The surface covered by this nanobody was a patch of helices and connecting loops, rich in charged and polar side chains, with little hydrophobic character. It belonged to the alpha subunit of an acyl CoA:acetate/3-ketoacid CoA transferase from Brevibacillus.

The target sequence was: MYGGFGTIGSPALLIDALLQKGVRDLTLIGIDAGYPDVGIGKLISHGRVKKLLTTHIGSNPEAGQQMMDGRLAVTFCPQGIFAEKIRAGGVGIPGILVDARMWGEATDGREAVLFEGKPCWMEPALTADVGIVYAKQADTYGNLIYDKSARNLNPLVAMAAEITIAEVEEIVPAGELDPEKIVTPGIFVDYMVNRSGGNS

The nanobody began as: EVQLVESGGGVVQPGGSLRLSCAASGFPMKYYEMSWVRQAPGKGPEWVSSISGYGGSTLYADSVKGRFTISRDNSKNTLYLQMNSLRPEDTALYYCAKEAGGDDEGRLYSSQGTLVTVSS

This is the structural model for those sequences.
């Protein structure tokens, strides 16, 4: 599972490290497929991805071509509930009920559930074995601060993965972060990579 | 039928240069990652370099970074490897490889390879 929206708030060094390690047959979960030869799109461009769960692929023609050729299995999640499914996964909620009239094309052969007389879909929560995220700052305890629009899905991904790896612009000593600005508590972060250190 | 045919190998002195070519036929090369793999005498295959279908993203083994350049011409269905500052340890049979097609097929390698010998 990866954070970012397009290239904004994307863990570019972690993606490059995955490419260099030669990892294959990846199952990816994220809001989009990135762009050709850029960020998360590099994993698709190099044939490293077997399955993709996303909201759209329109920014990446290579993902479209691979889907048509049978090289990439794509599952689409409704754009309006994607973040909520990840949030549920991060707190141990196995699924969410969504209004079937609002989200009606997300049936996938499922039967509607009546809840207080309202037809609903049961949408499974999203979790992953590994989450890769980007943050502006961290301390040595792994507490994370994000920068505005680069926050996007990164906090949700950090909580929804069994192992969370954070790519950070700056690491400061413990206690030097403003505690009121910390968005991701360090208990959710298993590993960190510092961009300014040149490590991935 | 998918075919990959390499050329451009030869004997060169240490510090010399060679350019390898791989002509692809039977598939549109632009839809696939392409790679160079080499095998030195008595050793297993070693990955050398890979390039994305559009050609905007390249990867290199640490042993060749800064010396080798992978490129492609999709209009000619041709893959290239520019090898500079050649060393005796670069002596090997060089193969080009196509990324696997749909479902479960491994990489397709060229059958012959092109021999590069670096010796004084």
């Amino acid at each position: 599972m990866y954070g970012g929206f397009g290239t904004i708030g994307s863990p570019a060094l972690l993606i490059d490290a995955l490419l260099q390690k030669g990892v294959r047959d990846l199952t990816l979960i994220g809001i989009d497929a990135g762009y050709p030869d850029v960020g998360i799109g590099k994993l698709i461009s190099h044939g490293r991805v077997k399955k993709l769960l996303t909201t759209h692929i329109g920014s990446n023609p290579e993902a479209g071509q691979q889907m048509m050729d049978g090289r990439l299995a794509v599952t689409f999640c409704p754009q309006g509930i994607f973040a909520e499914k990840i949030r549920a996964g991060g707190v141990g909620i196995p699924g969410i009920l969504v209004d079937a009239r609002m989200w009606g094309e997300a049936t996938d052969g499922r039967e509607a559930v009546l809840f207080e007389g309202k037809p609903c879909w049961m949408e499974p929560a999203l979790t992953a074995d590994v989450g890769i995220v980007y943050a502006k700052q961290a301390d040595t305890y792994g507490n994370l601060i994000y920068d505005k629009s680069a926050r996007n899905l990164n906090p949700l991904v950090a909580m929804a993965a069994e192992i969370t790896i954070a790519e950070v612009e700056e690491i400061v000593p413990a206690g030097e972060l403003d505690p009121e600005k910390i968005v991701t508590p360090g208990i959710f972060v298993d590993y960190m990579v510092n961009r300014s250190g040149g490590n991935s | 039928e998918v075919q990959l045919v390499e050329s451009g190998g030869g004997v060169v002195q240490p510090g010399g240069s060679l350019r390898l070519s791989c002509a692809a036929s039977g598939f549109p090369m632009k839809y696939y990652e392409m790679s160079w793999v080499r095998q030195a005498p008595g050793k297993g295959p070693e990955w050398v370099s890979s390039i994305s279908g559009y050609g905007g993203s390249t990867l290199y083994a640490d042993s060749v970074k800064g010396r080798f350049t992978i490129s492609r011409d999709n209009s000619k269905n041709t893959l290239y490897l520019q090898m500079n500052s050649l060393r005796p340890e670069d002596t090997a049979l060089y193969y080009c490889a196509k990324e696997a097609g749909g479902d479960d097929e491994g990489r397709l390698y060229s059958s012959q390879g092109t021999l590069v010998t670096v010796s004084s």

All the structures and binding changes here were predicted by computer, and none was observed in an experiment. Residues are numbered sequentially along each chain, without an antibody numbering scheme.

At the start, the binder's Glu33, Ser57 and Leu59 gathered around the target's His46, while its Tyr31 and Tyr32 met the target's Arg71. Each mutant was compared with its parent, the best design up to that point.

## Serine 52 to asparagine

Changing serine 52 to asparagine, in the binder's second binding loop, CDR2, gave a mutant that scored far below the parent. The serine had hydrogen-bonded to the target's Asp37 and rested against its Ser45. With asparagine, no reliable complex emerged, so we could only infer that the longer amide did not fit where the hydroxyl had.

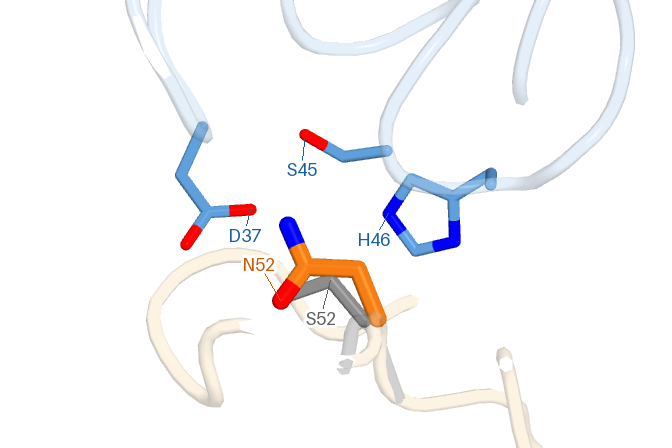
Serine 52 (gray) to asparagine (orange), overlaid on the parent's pose, with target Asp37, Ser45 and His46 in blue. Throughout, dashed lines are the polar contacts of just the one model drawn; the text goes by what most predictions agree on, which may be fewer bonds.

## Glutamate 33 to aspartate

In CDR1, glutamate 33 to aspartate was predicted to diminish binding sharply. Glutamate had lain against the target's His46, hydrogen-bonded to it, and formed a salt bridge with nearby Arg48. The mutant could not be placed with confidence. Aspartate kept the charge but was one carbon shorter, which suggested that reach mattered.

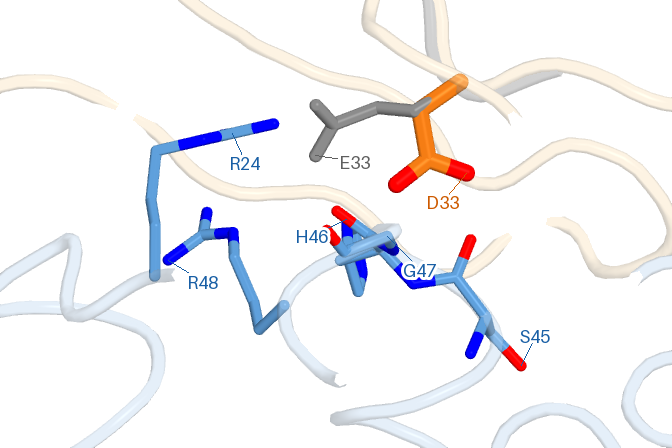
Glutamate 33 to aspartate, laid onto the parent's pose beside target Arg24, His46 and Arg48.

## Glutamate 33 to tyrosine

Mutating glutamate 33 to tyrosine put the design far below the parent and left its position on the target uncertain. Tyrosine offered length and a hydroxyl, but no negative charge for the target's Arg48. The site seemed to need charge and reach together.

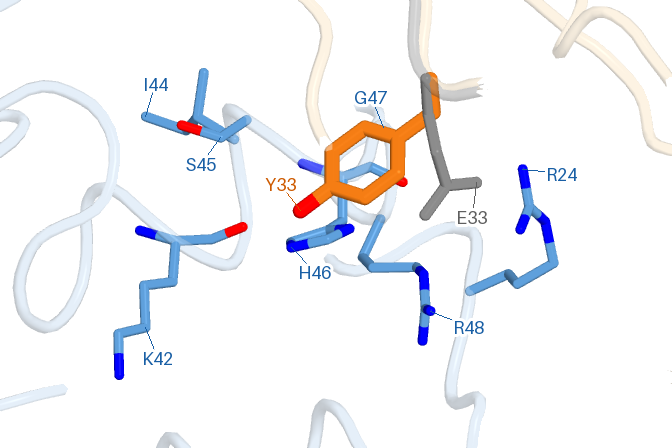
Glutamate 33 to tyrosine, superimposed on the parent's pose near target Arg24, His46 and Arg48.

## Glycine 102 to proline

Over in CDR3, glycine 102 to proline scored below the parent. The glycine had only brushed the target's Gly70 and Arg71, and the mutant gave no dependable structure, so contacts explained little. Proline's ring may have ruled out a backbone shape that glycine allowed.

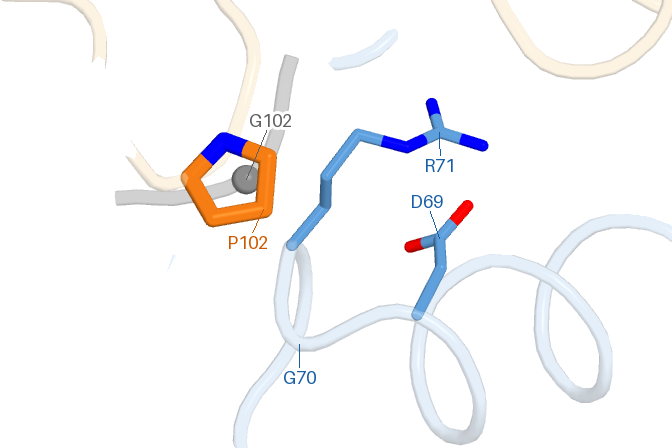
Glycine 102 to proline, beside target Asp69, Gly70 and Arg71.

## Glycine 56 to arginine

Back in CDR2, glycine 56 to arginine was predicted to boost binding greatly. Glycine had offered just a backbone hydrogen bond to Asp37, in a target loop. Arginine kept that bond, laid its side chain against the aspartate and added a salt bridge to it. This pairing of opposite charges apparently outweighed the loss of a backbone hydrogen bond between binder Ser57 and target His46. The mutant became the new parent.

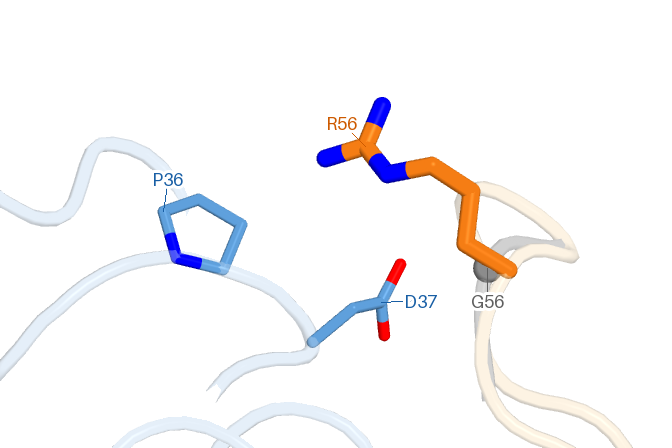
Glycine 56 to arginine, with target Pro36 and Asp37.

## Serine 57 to threonine

Next door, serine 57 to threonine scored far below this new parent. Serine had nestled against the target's Asp37 and His46, hydrogen-bonding to the histidine. Threonine preserved the hydroxyl, yet no convincing bound arrangement was found. Its extra methyl group perhaps crowded the site or turned the hydroxyl away.

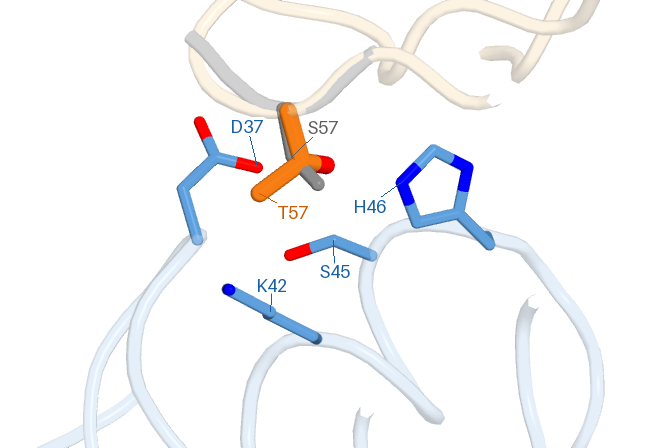
Serine 57 to threonine, overlaid on the parent's pose among target Asp37, Lys42, Ser45 and His46.

## Serine 52 to glutamate

A large drop in predicted binding followed the mutation of serine 52 to glutamate. The serine had touched the target's Ser45 and His46 while hydrogen-bonding to its Asp37. The new contacts were uncertain, but glutamate would have brought bulk and a like charge toward that aspartate. Since neutral asparagine had also fared badly, size was the likelier common cause.

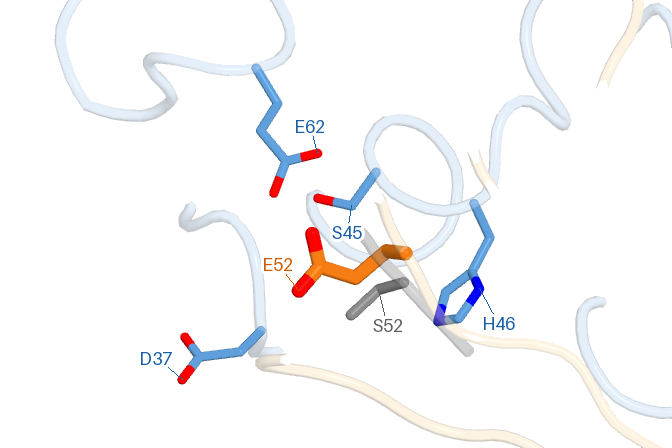
Serine 52 to glutamate, near target Asp37, Ser45, His46 and Glu62.

## Glutamate 33 to aspartate, with Arg56 present

Tried again on the Arg56 parent, glutamate 33 to aspartate scored far below it, once more without a trustworthy complex. The added salt bridge in CDR2 evidently could not make up for shortening the side chain that reached the target's His46 and Arg48.

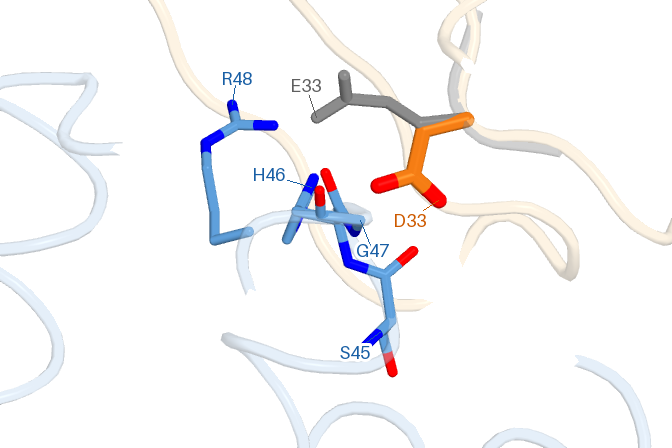
Glutamate 33 to aspartate, laid onto the parent's pose by target Ser45, His46, Gly47 and Arg48.

## Glycine 102 to leucine

The mutation of glycine 102 to leucine was predicted to diminish binding severely. In this parent, the glycine had grazed the target's Asp25, Lys50 and Arg71, and the mutant had no clear binding mode. Taken with proline, the result hinted that CDR3 needed glycine's smallness or flexibility here.

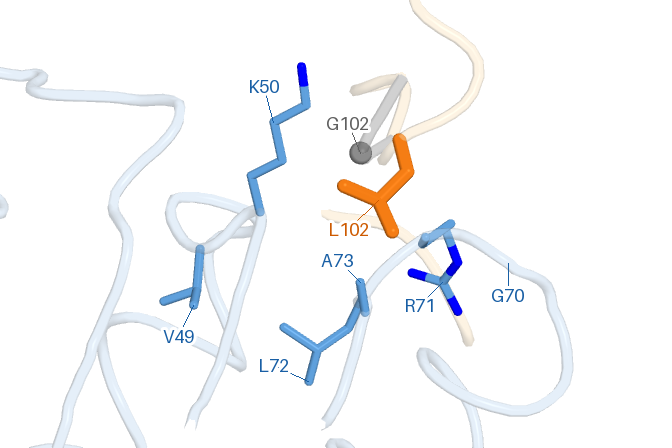
Glycine 102 to leucine, with target residues including Lys50, Gly70 and Arg71.

## Glutamate 105 to tryptophan

Further along CDR3, glutamate 105 to tryptophan landed far below the parent. The glutamate had made no lasting contact with the target, and the mutant's placement was unreliable, so the contacts offered no explanation.

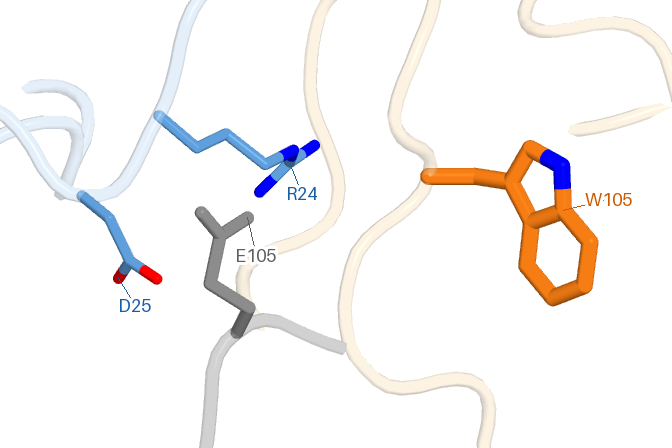
Glutamate 105 to tryptophan, superimposed on the parent's pose with target Arg24 and Asp25.

## Arginine 56 to serine

Changing the binder's arginine 56 to serine greatly diminished predicted binding. Serine had neither the length nor the charge to reproduce the salt bridge with the target's Asp37. That was probably only part of the story, because glycine had supported a credible complex and serine did not. Arginine stayed.

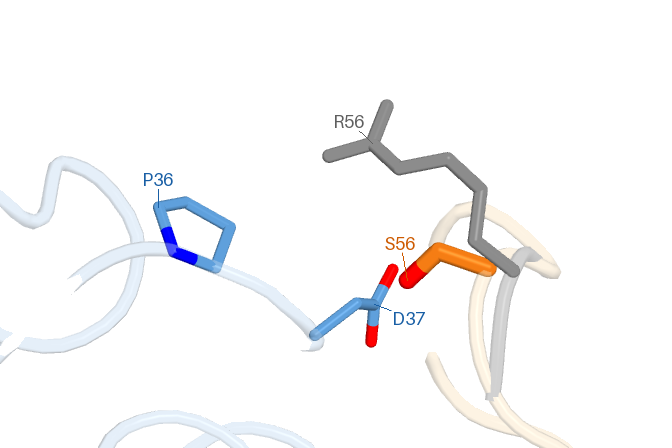
Arginine 56 to serine, overlaid on the parent's pose next to target Pro36 and Asp37.

## Glycine 53 to leucine

Also in CDR2, glycine 53 to leucine scored above the parent. Glycine had scarcely reached the target's Ser45 and Glu62. Leucine settled against His46 and Gln66, on two target helices, and its backbone hydrogen-bonded to that of Ser45.

The nanobody shifted as well. Its Glu33 gained a salt bridge with target Arg24, while its Ser52 lost the hydrogen bond to target Asp37. Binder Tyr31 left the target's Gln65 and gave up its backbone hydrogen bond to Arg71, leaning instead on that arginine and Asp69. Leucine plausibly filled unused space, though the benefit may also have come through this rearrangement. The mutation was carried forward alongside Arg56.

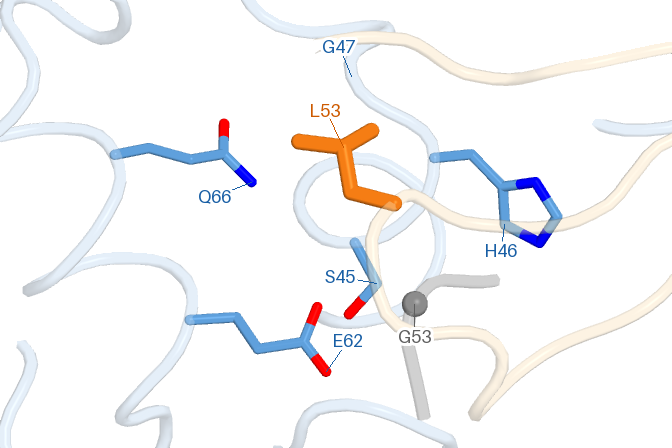
Glycine 53 to leucine, among target Ser45, His46, Glu62 and Gln66.

## Serine 50 to proline

At the base of CDR2, serine 50 to proline was predicted to diminish binding. Both residues made only glancing contact with the target's His46, but in the mutant, binder Leu59 came away from that histidine. Binder Tyr31 regained its backbone bond to target Arg71, and binder Trp47 met target Gly22, apparently without compensating. Proline may have distorted the strand supporting the loop.

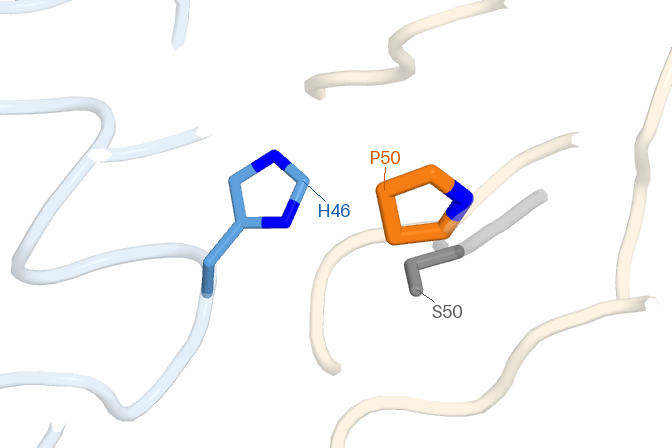
Serine 50 to proline, with target His46.

## Isoleucine 51 to leucine

The mutant changing isoleucine 51 to leucine scored far below the parent. Either side chain hardly touched the target's His46, and the differences lay elsewhere. Binder Arg56 traded its salt bridge with target Asp37 for one with Glu62. The binder's Ser57 and Tyr31 lost contact with target Lys42 and Asp69, respectively, although Tyr31 recovered its backbone bond to target Arg71 and binder Tyr54 reached target Gln65. Moving one branch of a side chain seemed enough to reposition CDR2.

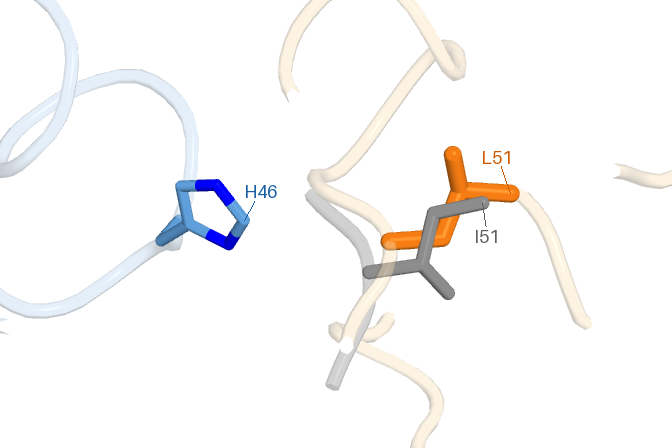
Isoleucine 51 to leucine, shown with target His46.

## Serine 52 to tryptophan

With serine 52 to tryptophan, predicted binding fell steeply, and no well-defined complex remained. In this parent, the serine sat against the target's Ser45 and His46 but no longer bonded to its Asp37. Lack of room therefore best explained why all three larger replacements had scored so poorly.

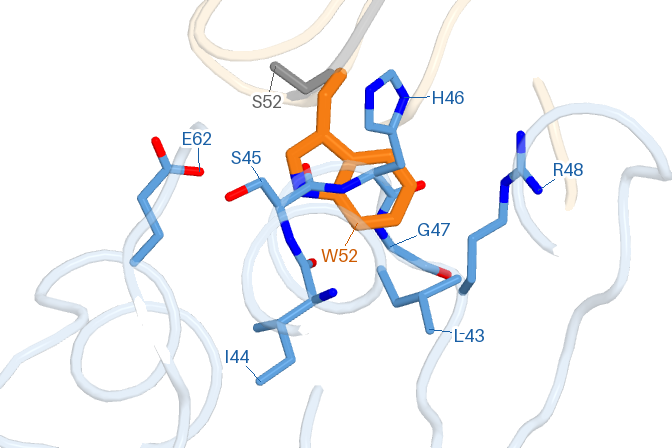
Serine 52 to tryptophan, laid onto the parent's pose near target Ser45, His46, Arg48 and Glu62.

## What the predictions favored

The best design carried glycine 56 to arginine and glycine 53 to leucine. It scored far above the start, and its interface was predicted with moderate confidence.

Its sequence was: EVQLVESGGGVVQPGGSLRLSCAASGFPMKYYEMSWVRQAPGKGPEWVSSISLYGRSTLYADSVKGRFTISRDNSKNTLYLQMNSLRPEDTALYYCAKEAGGDDEGRLYSSQGTLVTVSS

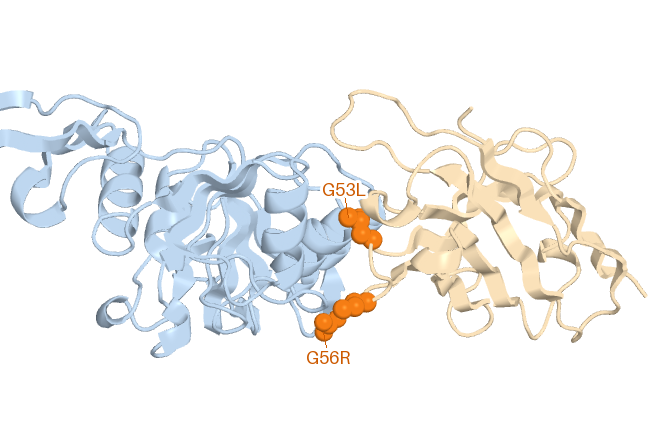
The final complex, with the target in pale blue, the binder in pale orange and the mutated side chains, Leu53 and Arg56, as orange spheres.

The predictions favored a binder that closely surrounded the target's His46, using small serines at 52 and 57, hydrophobic leucines at 53 and 59, and a full-length glutamate at 33. Around that center they favored complementary charges, with binder Glu33 reaching target Arg24 and Arg48, and a long, positive side chain at 56 meeting target Asp37. The binder's Tyr31 and Tyr32 engaged target Arg71, though no alternatives were tried there.

The changes to avoid, by these predictions, were adding bulk at binder positions 52 or 57, shortening or neutralizing Glu33, and giving up Arg56. They also favored keeping the binder's Ser50, Ile51, Gly102 and Glu105, where every replacement tried scored below its parent despite the original residue making little or no direct contact with the target.